# Side-chain substitutions in a minibinder against a pseudouridine synthase

The target is a pseudouridine synthase from Clostridiaceae, or possibly one domain of it. Enzymes of this family convert uridine in RNA to pseudouridine.

Target sequence: MKMTINYLITEAFDSKTIGQFLSDQGYSQSLIRRLRNTENEITAGGRTVYTTYRPAKGEVLTITFPDEKDSENIVPTEMPIDILFEDEHLLVINKAAGVPIHPSQGNFDNTLANGLAWYFQNKQEAFTFRAINWLDRDTTGLLIIAKNPLSACILSDMVKSMKFTDGILLWSRVNFQRRESLTHP

Starting minibinder, 65 residues: MFPFDLDFDDEDEMKKKLKEALKRLKKLIKKIKKKGFKIDAAEKTEFSKLLVVIIQLEFYIQLSA

Backbone model:
């Protein structure tokens, strides 16, 4: 089932293009381009419109996103995942030490992406893996996962602006102190 | 306990709660640094929940703009 968002055009946005409106709502230029290149993903009054269209006050702009699809070559593999928060837009987890975020050379099915693929498969939800921040495999800490392209844009911009970087870094230090007492080579 | 009941339908309420959450985060960071990064389980829980609340509020404020 496709995700849709409806926007009622108000007086405050008069004289702006749809492209400008979407940028103001947090859409990245690459996301706007993708939506523009797919039939019926940007509509006003049920008709496909270009990003250069200037909607009138009272029009309803509808954005339709493509269905989510499972990430290619990520084998669903059951693992414990410490989920701190989840809704329809984002997932916040406490990543365990020793777990790589995404498959790479030598790490085929032991990563967080594999575990999330298993998690969403069991919920019968298609899921595209979109990690917003990055943590080394040996680091415990907060990881933010976007569940759709719009939330990925918004969350990525939040992290880039560094609004809560100190909090995330401190969380890693607090968990790193505990991990040292549990190491067994 | 989480510090807030979150209601994502009121942007002004969300901005107010974000200010409060950021203020609490700053205080907690100072406390943690003063203790040499050794805090108890309740403090770790409060810290993680506060970070999650801030992430939620920032995200939904932007989504609603």

The target's site is largely hydrophobic. Strand residues Leu84, Phe85, Val92, Leu142 and Ile144 lie alongside helical residues such as Ile154, Phe164, Leu170 and Trp171, with polar groups at Gln25, Asp87, His89 and Lys163. The binder meets this surface mainly through its second helix.

All structures here are computed, and every verdict on binding comes from a predicted score for the interface, with nothing measured.

## Trial 1: F37Y

This substitution is predicted to be harmless, though no improvement. Binder loop residue Phe37 rests against target Leu170 and Arg173, and tyrosine keeps both contacts. The ring apparently does the work and the hydroxyl adds little, so Phe37 stays.

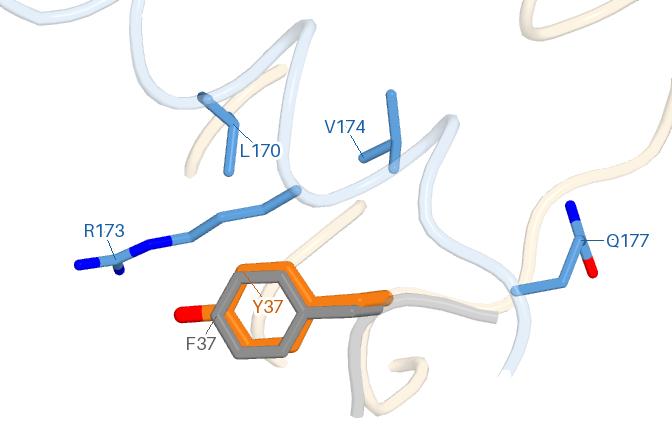
F37Y beside target Leu170, Arg173 and Val174, with the old side chain gray, the new one orange and target residues blue. The close-ups each come from a single predicted structure, whose polar contacts are dashed; the discussion ignores those that don't recur across predictions.

## Trial 2: Q56R

Predicted affinity decreases sharply. Gln56, on the binder's second helix, lies against target Phe85, and with arginine the complex cannot be modelled with confidence. Arginine can generally stack on an aromatic ring, so the original contact does not explain the drop. The starting design remains the best so far.

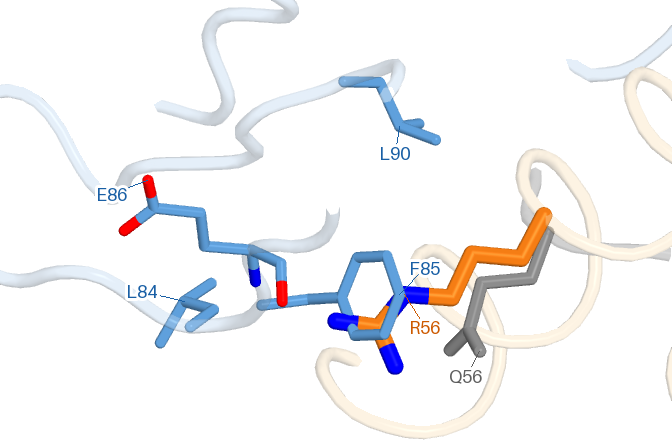
Q56R laid onto the earlier pose, near target Leu84, Phe85 and Glu86.

## Trial 3: V52W+Q56F+E58D

The combination is far inferior by the score and has no reliable pose. Binder Val52 had nestled among target Leu84, Phe85 and Val92, Gln56 touched Phe85, and Glu58 contacted Met158 and formed a salt bridge with Lys163. Two large rings could crowd the strand surface, and the shorter aspartate might not reach the lysine, but these effects cannot be separated. None is kept.

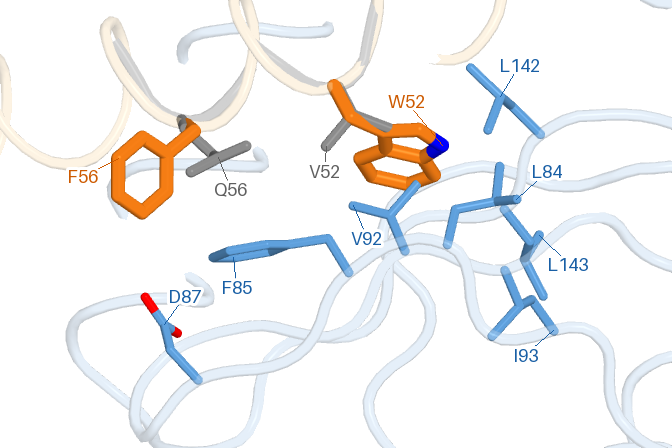
V52W and Q56F laid onto the earlier pose, near target Leu84, Phe85 and Val92.

## Trial 4: V52A

This change is predicted to be very harmful, and no dependable pose emerges. Alanine lacks the two methyl groups that valine presents to target Leu84, Phe85 and Val92. Together with the previous trial, this suggests a spot suited to a modest hydrophobic side chain. Val52 stays.

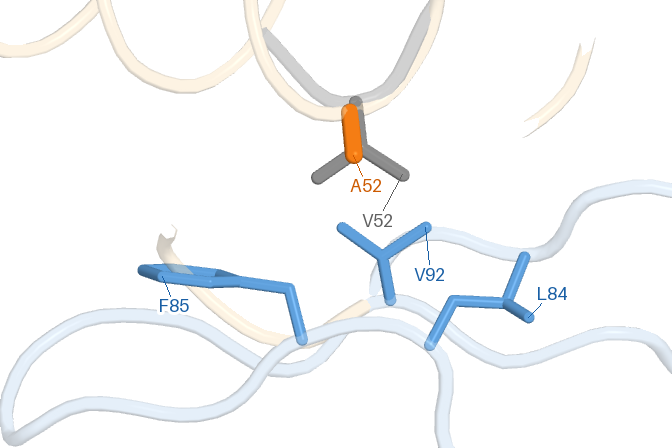
V52A laid onto the earlier pose, with target Leu84, Phe85 and Val92.

## Trial 5: L22E

Predicted affinity increases, making this the best design so far. Position 22 is on the binder's first helix, and neither leucine nor glutamate has a steady target contact, so the contacts do not explain the gain. Glutamate might pair with lysines on that helix, but this is conjecture. Glu22 is carried forward.

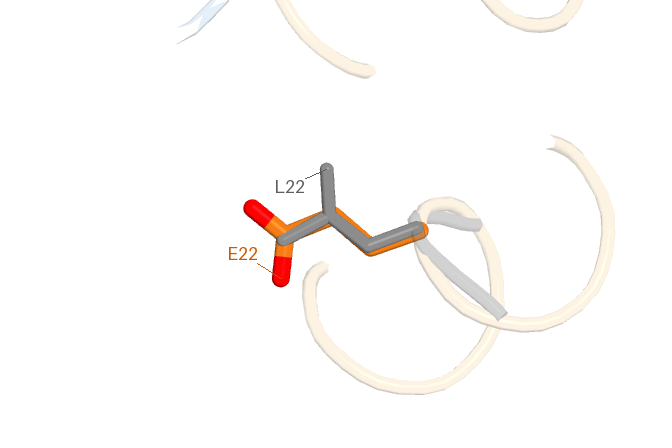
L22E, with no target residue close enough to be drawn.

## Trial 6: I39A+L51N+Y60F

By the score, this variant is far inferior to the L22E design, and its placement is uncertain. Binder Ile39 had touched target Val174, Leu51 sat against Leu142, Gly167 and Trp171, and Tyr60 leaned on His89 while hydrogen bonding to Asp87. The set trims a hydrophobic contact, puts an amide in nonpolar surroundings and removes a bonding hydroxyl. Any of these could contribute, and all are dropped.

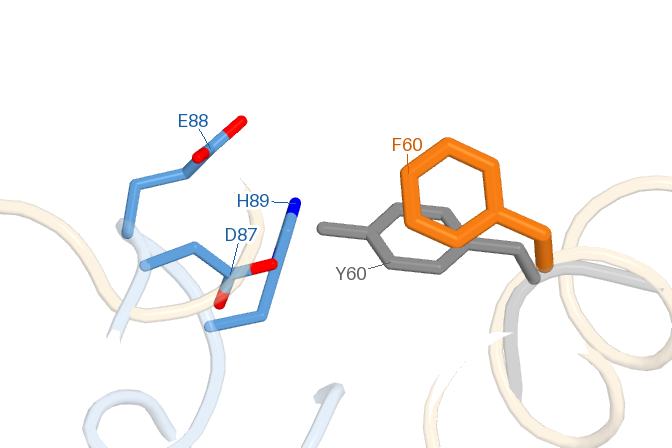
Y60F laid onto the earlier pose, near target Asp87, Glu88 and His89.

## Trial 7: K44F+L51F+L63A

Predicted affinity falls steeply, and the binder takes a different pose. Its Lys44 had contacted target Trp171, and its Leu63 had touched His89, Leu150 and Ile154. Neither replacement finds a steady partner. Phe51 meets target Ile144 and Leu155 instead of Leu142, Gly167 and Trp171. The ring may fit the original spot poorly, though any of the three changes could drive the move. The set is discarded.

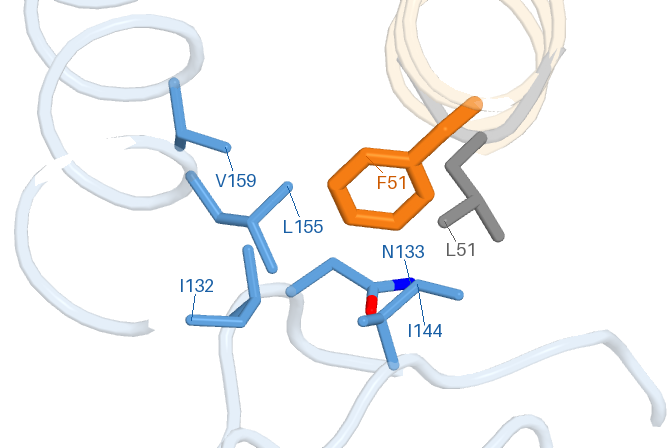
L51F with the old binder laid onto the new pose, near target Ile144, Leu155 and Val159.

## Trial 8: L63T

Threonine here is predicted to be strongly harmful, leaving no trustworthy pose. Leu63, near the end of the binder's second helix, spans target His89, Leu150 and Ile154. Threonine is shorter, more polar and less favorable in a helix, so it probably covers this patch poorly. Leu63 is retained.

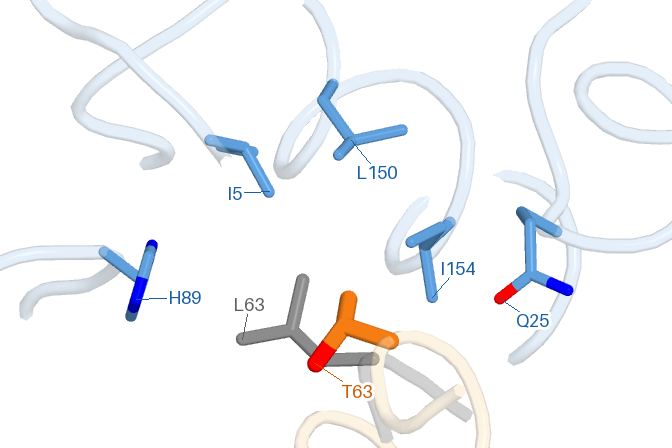
L63T near target His89, Leu150 and Ile154.

## Trial 9: Q62L

The variant is inferior by the score. Binder Gln62 hydrogen bonds to the backbone of target Asp24 and Gln25 while touching Ile154. Leucine keeps Ile154 and adds Met158, but its side chain cannot hydrogen bond. The extra nonpolar contact apparently does not repay that loss, so glutamine stays.

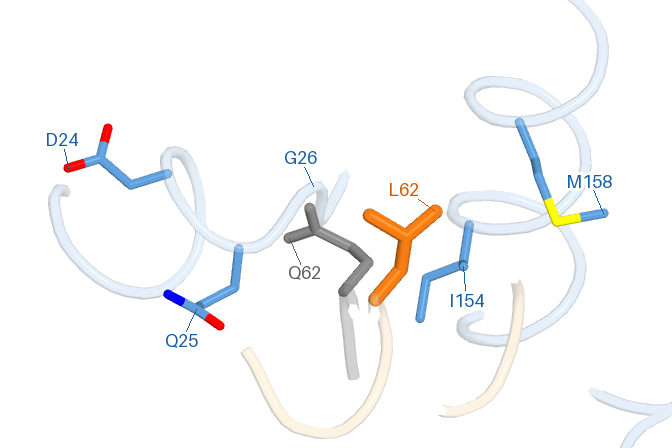
Q62L with target Asp24, Gln25, Ile154 and Met158.

## Trial 10: F47L+S48H+Q62H

Together these decrease predicted affinity. Leu47 keeps target Leu170 and Trp171 but misses Val174, which phenylalanine reached. His48 adds Leu84 to serine's contact with Trp171. His62 still touches Ile154 and bonds to the Gln25 backbone, but loses Asp24.

Elsewhere, binder Ile29 gains target Asp166, and binder Ala65 loses its backbone bond to Gln25. The losses seem to outweigh the gains, with no single cause isolated, and the L22E design stands.

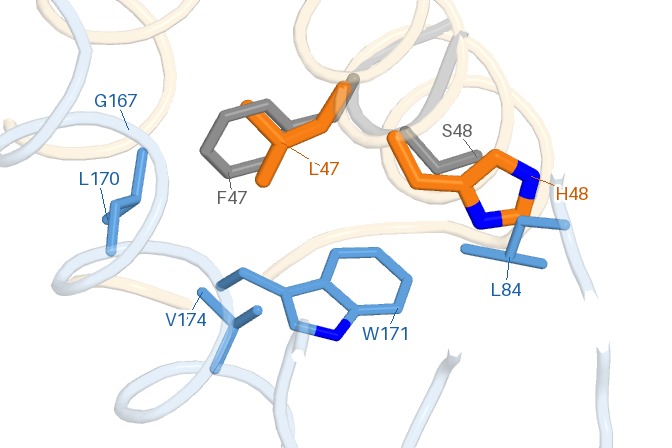
F47L and S48H near target Leu84, Leu170, Trp171 and Val174.

## Trial 11: K44R+L51R+E58A

This trio is predicted to be harmful. The pose shifts, with Arg44 losing target Trp171, Arg51 leaving leucine's hydrophobic spot for Met162, and Ala58 keeping Met158 but losing Lys163.

Binder Phe8 and Val52 gain contacts on the target's strands, while Phe37, Ile39 and Phe47 lose Arg173, Val174 and Leu170, respectively. A charge at position 51 is a plausible, untested cause of the shift. Nothing is carried forward.

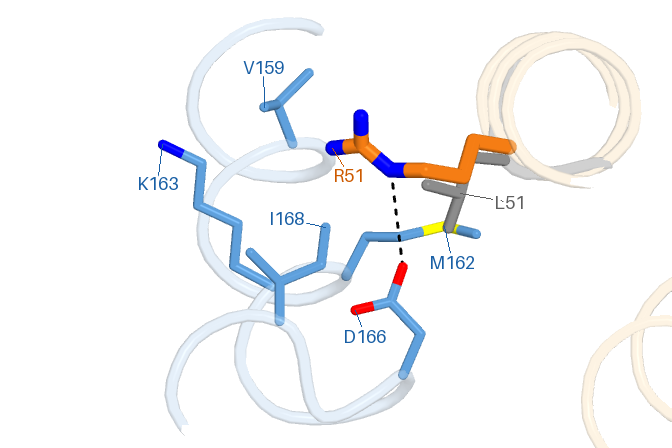
L51R with the old binder laid onto the new pose, near target Val159, Met162 and Asp166.

## Trial 12: Y60G

Predicted affinity drops greatly, and the model no longer places the binder confidently. Glycine removes both the ring against target His89 and the hydrogen bond to Asp87, and it may also loosen the helix. Which loss matters most is unclear. Tyr60 stays.

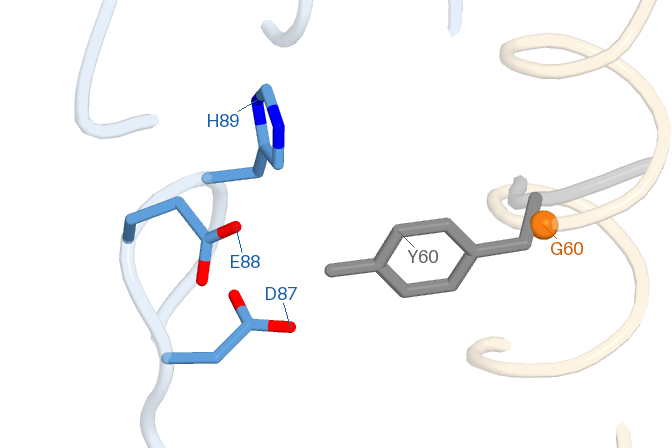
Y60G laid onto the earlier pose, near target Asp87 and His89.

## Trial 13: L51Y

Tyrosine is inferior to leucine by the score. It keeps target Leu142 but loses Gly167 and Trp171. Binder Phe47 also loses Val174, and Leu63 loses Ile154. A larger side chain making fewer contacts suggests a poor shape match that disturbs packing along the helix. Leu51 is kept.

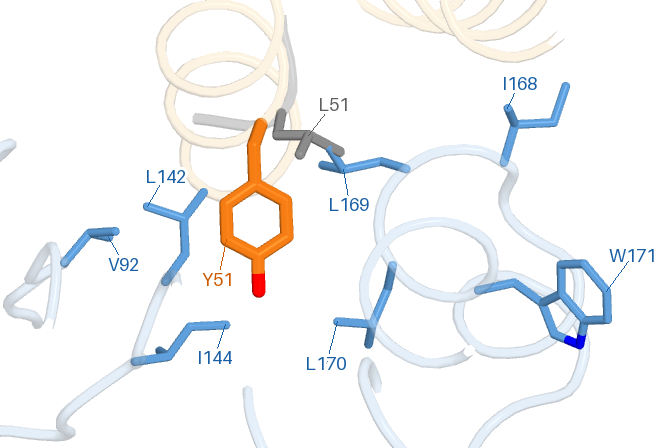
L51Y near target Leu142, Ile144 and Trp171.

## Trial 14: I39A+Q56R+A65Q

This set is predicted to be helpful and becomes the best design so far. Ala39 only grazes target Val174, Arg56 takes over glutamine's contact with Phe85, and Gln65 preserves alanine's backbone hydrogen bond to Gln25. Binder Lys44 gains Val174 and Gln62 gains Met158, while Leu63 loses Ile154.

All three are carried forward, and none can be credited alone. Q56R was predicted to be very harmful by itself in the starting design, so its effect seems to depend on the surrounding sequence.

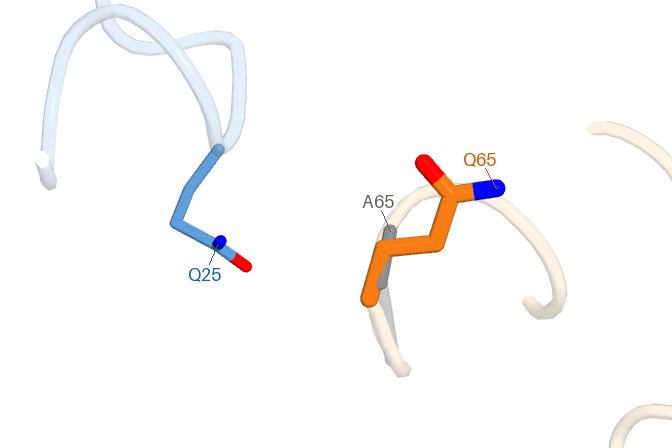
A65Q beside target Gln25.

## Trial 15: K44F

Against the updated design, predicted affinity decreases heavily and no convincing pose remains. Lys44, on the binder's second helix, now lies along target Trp171, Val174 and Asn175. Its flexible chain offers nonpolar contact with a tip that can stay in water, which a rigid ring probably cannot reproduce. Lysine stays.

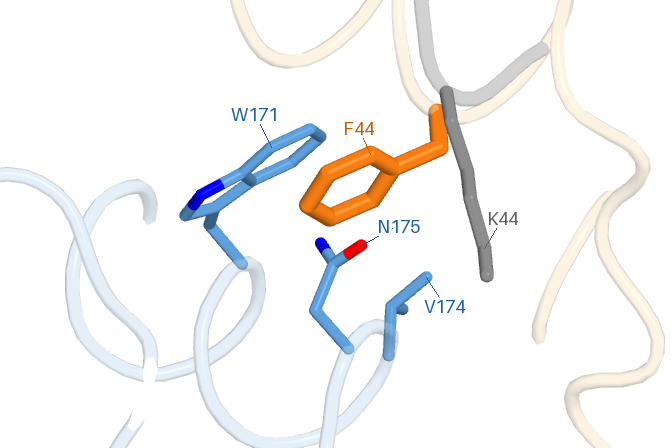
K44F laid onto the earlier pose, with target Trp171, Val174 and Asn175.

## Trial 16: I29M+S48T+L51I

These conservative changes come out inferior by the score. Met29 keeps the first helix's contact with target Leu170, and Thr48 adds Leu84 alongside Trp171. Ile51 retains Leu142 and Gly167 but loses Trp171.

Binder Leu63 regains Ile154, while Phe37, Lys44 and Glu58 lose Arg173, Trp171 and Lys163, respectively. Two new beta-branched residues may alter how the helix sits, though neither is tested alone. The set is dropped.

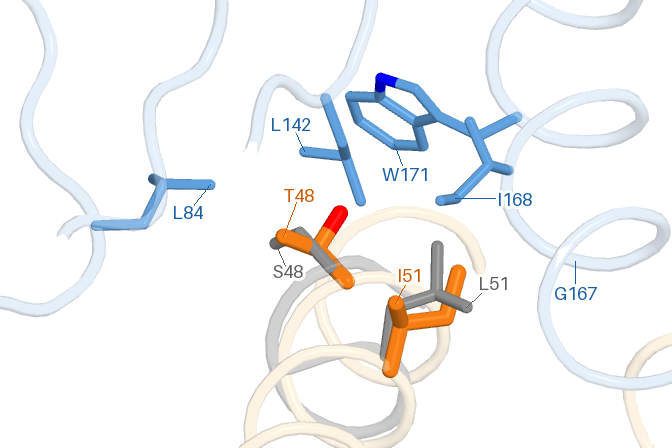
L51I and S48T near target Leu84, Leu142, Gly167 and Trp171.

## Trial 17: Q65L

Leucine at the binder's C-terminus is predicted to be highly harmful. The pose shifts, the backbone bond to target Gln25 disappears, and Leu65 merely brushes target Leu8. Binder Lys44 loses Val174, and Val52 loses Leu84 and Val92. Alanine and glutamine both support the backbone bond, so a bulky hydrophobic side chain may favor another placement. Gln65 remains.

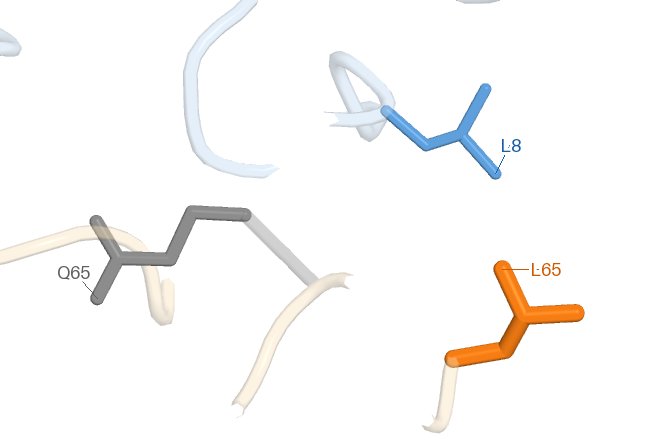
Q65L with the old binder laid onto the new pose, near target Leu8.

## Trial 18: F47L

This variant is far inferior by the score, with no reliable pose. Binder Phe47 covers target Leu170, Trp171 and Val174, and the smaller leucine probably cannot span all three, as trial 10 also suggests. The penalty was milder there, but both the background and the accompanying changes differed. Phe47 is kept.

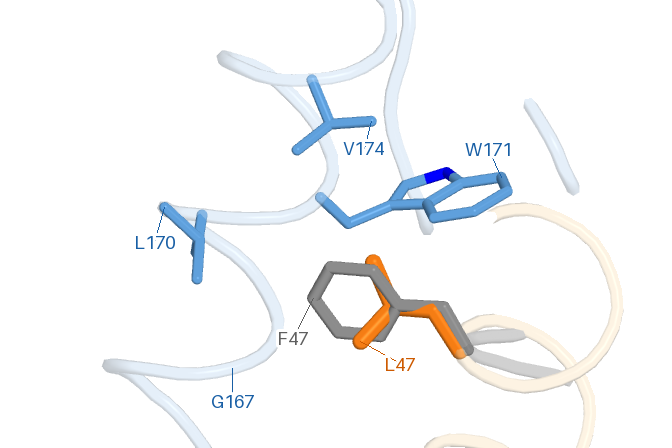
F47L laid onto the earlier pose, with target Leu170, Trp171 and Val174.

## What this target wants from a binder

The overall best design carries L22E+I39A+Q56R+A65Q. It is far superior to the start by the score and has a confidently predicted interface.

Final sequence: MFPFDLDFDDEDEMKKKLKEAEKRLKKLIKKIKKKGFKADAAEKTEFSKLLVVIIRLEFYIQLSQ

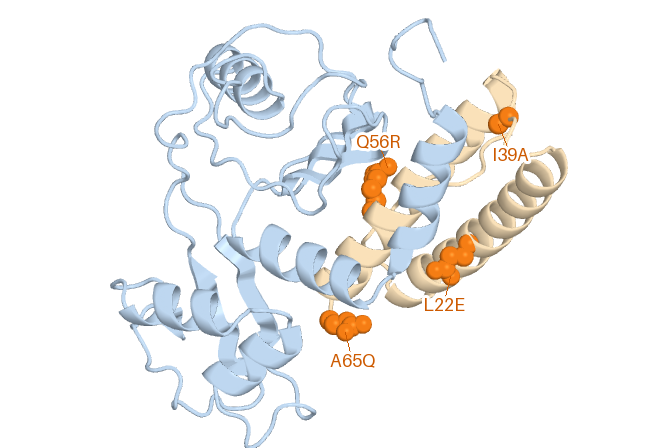
The final complex, with the target pale blue, the binder pale orange and side chains that differ from the start as orange spheres.

The predictions favor a helix with closely fitted hydrophobic side chains. That means an aromatic Phe47 over target Leu170, Trp171 and Val174, Leu51 against Leu142, Gly167 and Trp171, a compact Val52 on the strands, and Leu63 beside His89. Binder Ile55 and Phe59 also pack against the target, at Ile144 and Phe164 and around Ile154 and Leu155, although neither was varied.

Around these, the predictions favor side chains that combine packing with polar character: Lys44 along target Trp171, Tyr60 bonding to Asp87, and Gln62 bonding to the Gln25 backbone. Glu58 pairs with target Lys163 but was never changed alone. Away from the interface, glutamate is favored over leucine at binder position 22, while Ala39, Arg56 and Gln65 are supported as a group.

The predictions argue against shrinking binder positions 47, 52, 60 or 63, and against replacing Leu51, since every variant that does so fares worse. They also disfavor the hydrophobic replacements tried at 44, 62 and 65, even though the site is largely nonpolar.